The starting design was a 117-residue nanobody, modelled against the helices and loop residues of a putative nucleotidyltransferase substrate binding domain-containing protein from Vibrio parahaemolyticus.

Target sequence: MLENNGHNEKSLNIKKSAIGLLVDIARIYALHKGGGMLSTEERFDFAYDRGLINSTSHQDLIGTYRYVTQLRYSHQLQCLQGGKPVTNAIFPEHFGSFERQHLKDAFRIIRGYQDTLKMKFGS

Starting nanobody: QVQLAESGGGLVQPGGSLRLSCSASGGTDMLNSMGWYRQAPGKQRELVASINLYISNRTNYADSVKGRFTISRDNVEKRVYLEMNNLKPEDTAVYYCNARSLVGEYWGQGTQVTVSS

A model of the two together, with the target as the first chain:
Amino acid sequence: MLENNGHNEKSLNIKKSAIGLLVDIARIYALHKGGGMLSTEERFDFAYDRGLINSTSHQDLIGTYRYVTQLRYSHQLQCLQGGKPVTNAIFPEHFGSFERQHLKDAFRIIRGYQDTLKMKFGS
Amino acid sequence: QVQLAESGGGLVQPGGSLRLSCSASGGTDMLNSMGWYRQAPGKQRELVASINLYISNRTNYADSVKGRFTISRDNVEKRVYLEMNNLKPEDTAVYYCNARSLVGEYWGQGTQVTVSS
């Protein structure tokens, strides 16, 4: 979800709006393991190995997690190099049009799996 | 400093095929996407195809090349390919590799593709 930064620029909290959601998706798929011994990627691997998601879904979830994690790392490195406070707030308006499309694709994937899980496990 | 090297351009007859390759080197860890642009004489540079380096089944194509061109990538190295099939005279252009990170955009020197009868 986009947020204003007080300068009429809309920002996106990549941890809250993308990474955290993928972590939650992974935890739901791996509830049987319990305990939190698995990383997010290991949870997606577990779901695939148990037949809970197919190969395409596994590739989507792993790729999306790596993409949004890399966006966070890139942003935080930029903050450090610029001598600015380290945040999770990125600015999609600063992206070129095709990079914004890639970001939109990532959110579409996340939303699709949230909806799938609500249909299977939501009440 | 990210550097891009293209290869694979050339002269081909209409209906023919070419495969372009682009490799990225130097500080590539922060790259999120790569793609191809082209510029024909007298025209503006336009997007041809792009691919996300992490979500590899997410590609973007200009309408004029859909179904004829395919972008793909090497999972190990920051390298992308453009398979160009059923080439037409209007595909004649200098093709530029492009790479993007959150903070930067990088361009290759370009490779000439000429489709002539």

Numbering is sequential along each chain and follows no antibody convention. The binder's CDR2 lay across target Tyr67, CDR1 sat beside it, and CDR3 reached target His75, Gln78 and Phe95. Binder Tyr37, Leu47, Ser50 and Arg100 gathered around target Phe98. All structures and outcomes here came from computation, not measurement.

The first mutant was R100G+V103Y. Its predicted affinity was raised far above that of the start. Binder Val103 had rested on target Gln78, whereas tyrosine also reached target His94 and Phe95 and hydrogen-bonded to the backbone of Phe91. Glycine gave up the arginine's contact with target Phe98. The new ring plausibly contributed, although the pair could not show how the credit divided. This mutant became the running best.

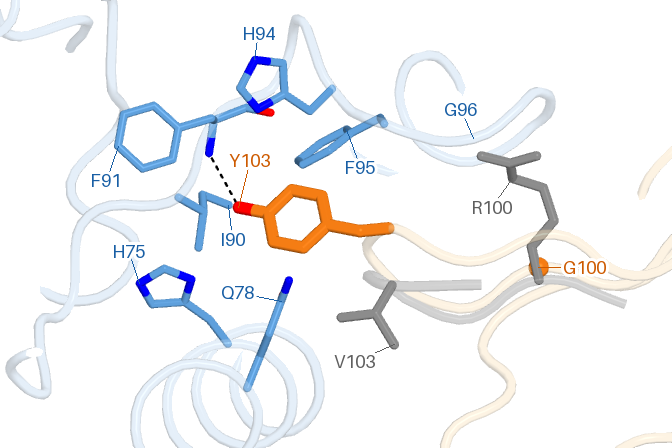
R100G+V103Y near target Gln78, Phe91, His94 and Phe95, with old side chains gray, new ones orange and target residues blue. Here and below, any dashes link polar atoms that lie close in one sampled model; the text counts only contacts that most of the models share.

In silico, G104N raised affinity for the target. Binder Gly104 had made no lasting contact, and asparagine only grazed target Gln78, but binder Leu102 gained a backbone hydrogen bond with that residue. Replacing a flexible glycine may have steadied CDR3. The edit was carried forward.

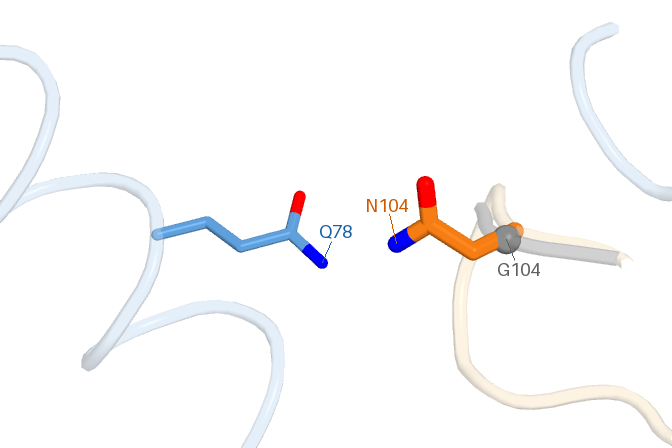
G104N beside target Gln78.

For S33Q+G35Y+Y54H+Y103S, predicted affinity was greatly diminished versus the running best. No reliable binding pose emerged, so the new contacts could not be read. The edits removed the binder's well-packed Tyr54 and Tyr103 and enlarged two small residues near target Phe98. Either lost packing or crowding could have been responsible.

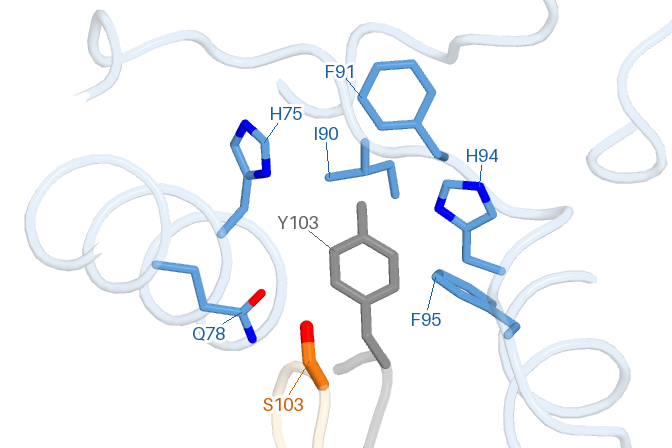
Y103S, overlaid on the earlier pose, among target Gln78, Phe91, His94 and Phe95.

Per the model, binding after N98V moved neither up nor down appreciably. Valine lay against target Phe98 as asparagine had, suggesting that this contact accepted a compact side chain whether polar or nonpolar. The running best kept Asn98.

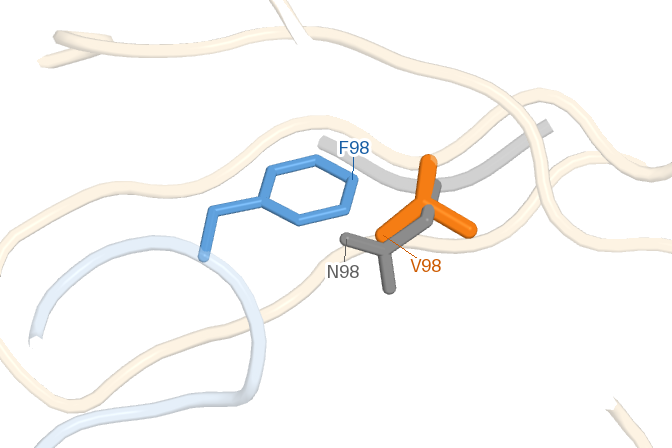
N98V next to target Phe98.

The next mutant carried S33Q alone, and its predicted affinity was lowered. Binder Ser33 had only skirted target Phe98, Glu99 and His102. Glutamine pressed against Phe98 and His102, while binder Ile55 lost contact with target Ala106. The longer side chain may have gained local contact by disturbing the fit of CDR2.

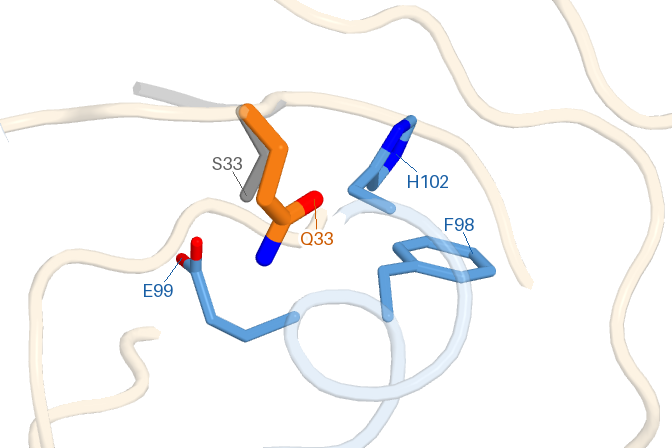
S33Q with target Phe98, Glu99 and His102.

In silico, N32H+Y54F+I55K+L102R lowered affinity sharply, and the mutant could not be placed with confidence. Binder Asn32 had hydrogen-bonded to target Glu99, while binder Ile55 and Leu102 had nestled against target Tyr67 and Phe95, respectively. Putting charges at those two packing sites was probably costly, though no edit was isolated.

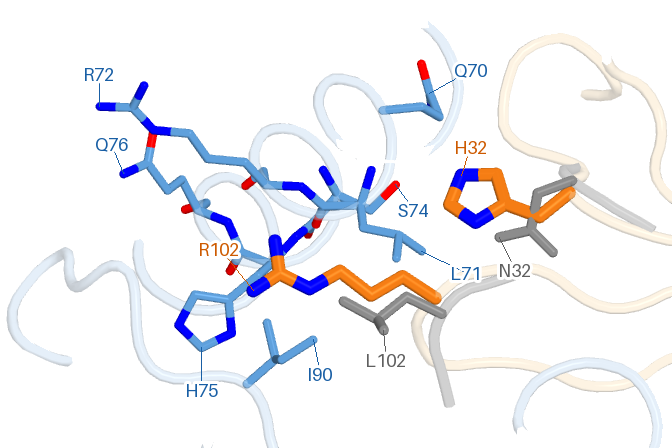
N32H and L102R, overlaid on the earlier pose, near target Gln70, Leu71, Ser74 and His75.

With D29S+M30G, predicted affinity was roughly retained from the running best. Serine, like aspartate, only brushed target Gln70. Glycine surrendered the methionine's packing against target Tyr73 and Ser74, suggesting that this contact added little. The mutant was not adopted.

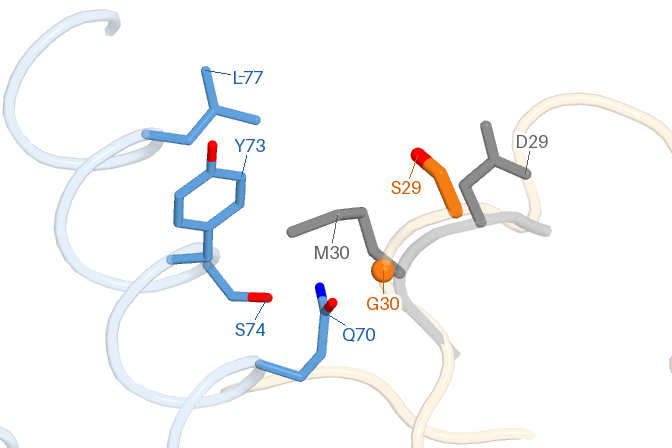
D29S+M30G alongside target Gln70, Tyr73, Ser74 and Leu77.

Modelled binding after M30T+N32F+S33Q+N104Y moved steeply downward, with no dependable pose to explain it. Phenylalanine could not reproduce the hydrogen bond from binder Asn32 to target Glu99, and S33Q had already been unfavorable alone, but each edit's share remained unknown.

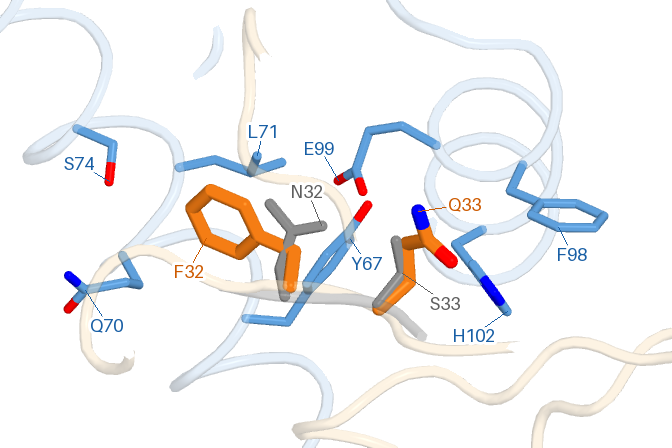
N32F and S33Q near target Tyr67, Phe98, Glu99 and His102.

Next came D29K+M30G+S56P+R58I. Relative to the running best, predicted affinity was raised. Binder Arg58 had leaned on target Ile109, whereas isoleucine settled along the helix at target His102, Asp105, Ala106 and Ile109, the last two of which binder Ile55 released. Binder Lys29 and Pro56 made no persistent contact, and Gly30 very little. A compact hydrophobic residue plausibly suited this helix face, although proline might also have stiffened CDR2. All four edits entered the running best.

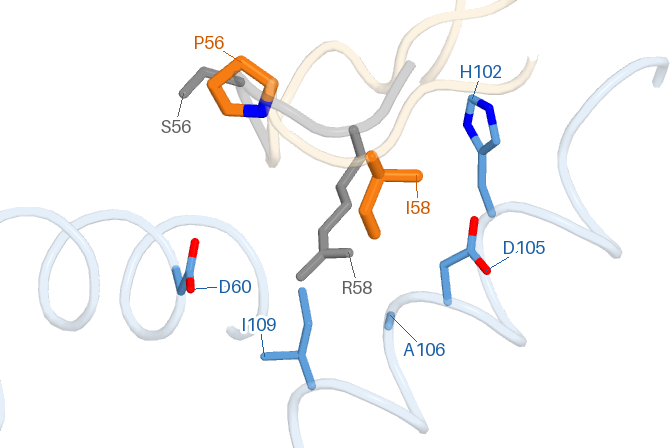
S56P and R58I with target Asp60, His102, Asp105, Ala106 and Ile109.

In silico, I51D+Y54Q+L102V+N104G lowered affinity greatly. Binder Gln54 lacked the tyrosine's contact with target Gln70, and binder Val102 no longer reached target Ser74, His75 or Ile90. The mutant also reversed the helpful G104N and put a charge at binder position 51, which scarcely met the target and may support the nanobody's core. Any of these changes could have contributed.

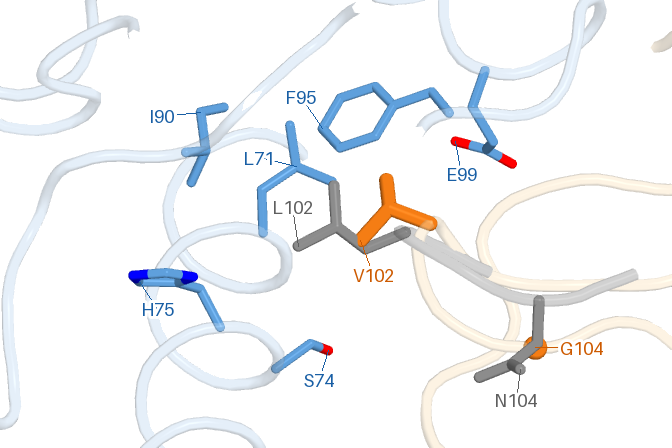
L102V and N104G near target Leu71, Ser74, His75, Ile90 and Phe95.

For Y103V, computed affinity was greatly diminished versus the running best. Valine kept contact with target Gln78 but lost the packing against target His94 and Phe95, along with the hydrogen bonds to His75 and the Phe91 backbone. This single reversion showed how heavily the design now relied on its Tyr103.

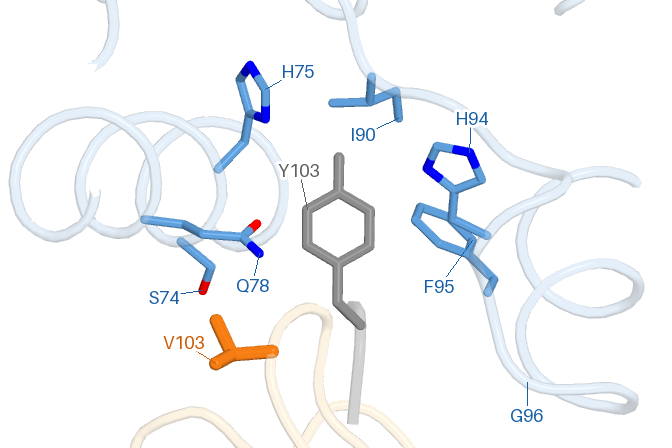
Y103V among target His75, Gln78, His94 and Phe95.

Per the model, binding after K29S+Y103S moved downward. Binder Ser29 hardly reached target Gln70, so losing the tyrosine's contacts was the likelier cause. Binder Ser103 did form a hydrogen bond to target Gln78, which may explain why the decline was milder than with valine.

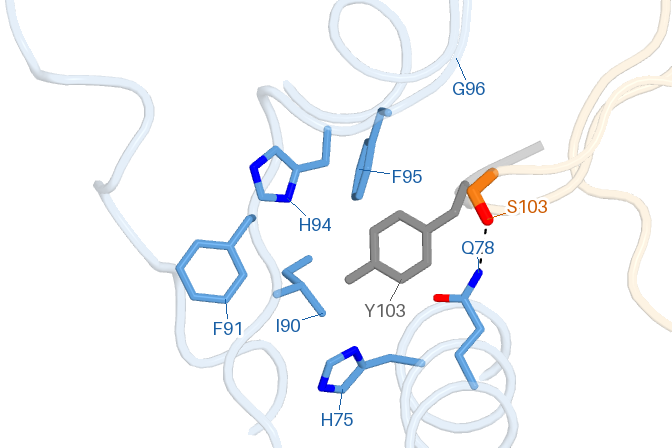
Y103S with target His75, Gln78, Phe91, His94 and Phe95.

In the mutant N52Q+Y54I, predicted affinity was lowered by a wide margin. Binder Gln52 still lay against target Tyr67 and His102 but lacked the asparagine's hydrogen bond to His102. Binder Ile54 kept the tyrosine's partners, while binder Asn57 lost its hydrogen bond to target Asp60. Side chains of different shape apparently met the same neighbors with a poorer fit.

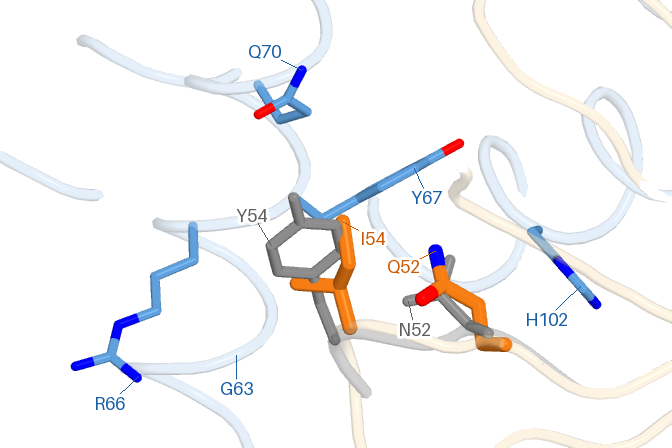
N52Q+Y54I beside target Arg66, Tyr67, Gln70 and His102.

In silico, N52Y lowered affinity sharply. The hydrogen bond to target His102 disappeared again, and binder Asn32 and Tyr54 both lost their packing against target Tyr67. The bulky ring probably displaced its neighbors. Together with the glutamine mutant, this suggested that binder position 52 needed a short polar side chain.

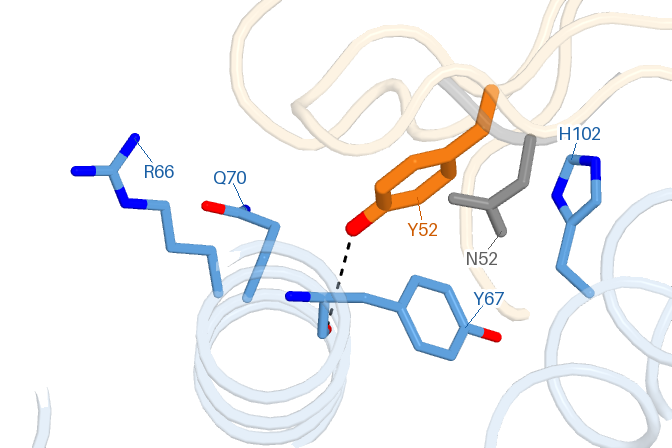
N52Y with target Arg66, Tyr67, Gln70 and His102.

With G30A+S33T, predicted affinity was approximately retained. Alanine stayed at the fringe of the interface, as glycine had. Threonine kept the serine's contact with target Phe98 and added target His102, but lost the hydrogen bond to Glu99, perhaps an even exchange. The running best was unchanged.

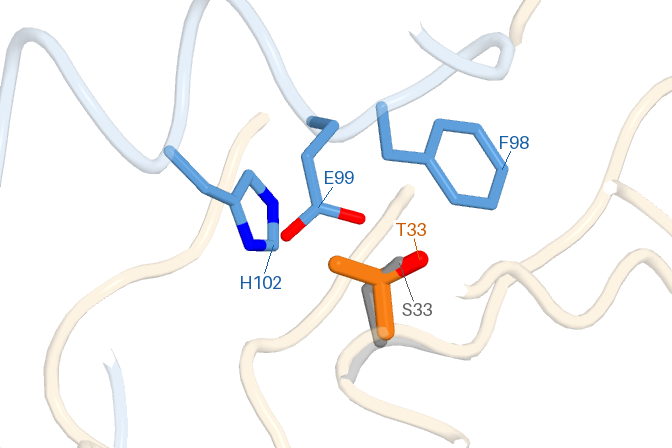
S33T near target Phe98, Glu99 and His102.

Modelled binding after Y103F moved far downward. Removing only the hydroxyl cost the hydrogen bonds to target His75 and the Phe91 backbone, and the ring also left target His94 and Phe95, keeping just Gln78. The hydroxyl therefore appeared to anchor the ring where it could pack.

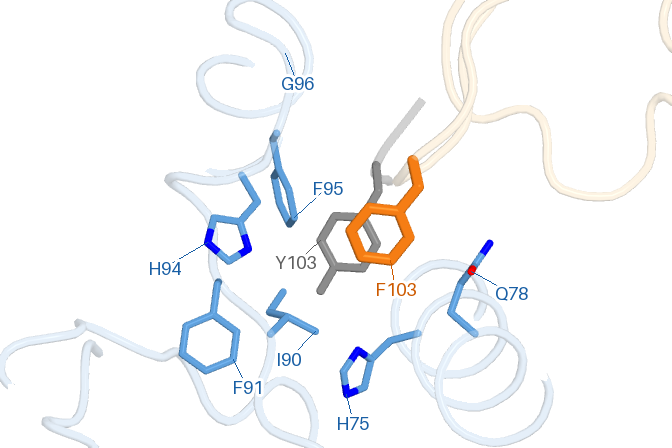
Y103F among target His75, Gln78, Phe91, His94 and Phe95.

The best design overall carried D29K+M30G+S56P+R58I+R100G+V103Y+G104N. It was predicted to bind far better than the start, with a confidently modelled interface.

Final sequence: QVQLAESGGGLVQPGGSLRLSCSASGGTKGLNSMGWYRQAPGKQRELVASINLYIPNITNYADSVKGRFTISRDNVEKRVYLEMNNLKPEDTAVYYCNAGSLYNEYWGQGTQVTVSS

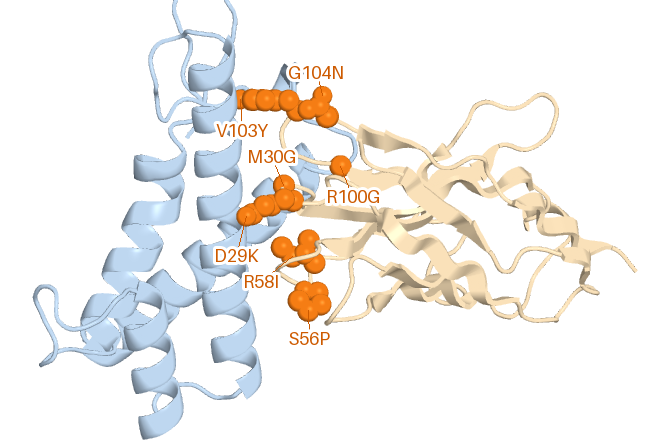
The final complex, with the target pale blue, the binder pale orange and side chains that differ from the start as orange spheres.

Against this target, the predictions most clearly favored tyrosine at binder position 103, its ring against target His94 and Phe95 and its hydroxyl available for hydrogen bonding, and asparagine at binder position 52, bonded to target His102. Asparagine was also preferred to glycine at binder position 104. Less directly, combined edits supported binder Ile58 along target Ala106 and Ile109, binder Leu102 between target His75 and Phe95, and binder Asn32, Tyr54 and Ile55 around target Tyr67. Binder Tyr37 and Leu47 cradled target Phe98 but were never varied.

Binder position 33 suited a small side chain such as serine or threonine, while positions 29, 30 and 98 tolerated some change. The predictions argued against extra bulk at binder positions 33 and 52, against even a conservative replacement of Tyr103 and, more tentatively, against charges at positions 55 and 102.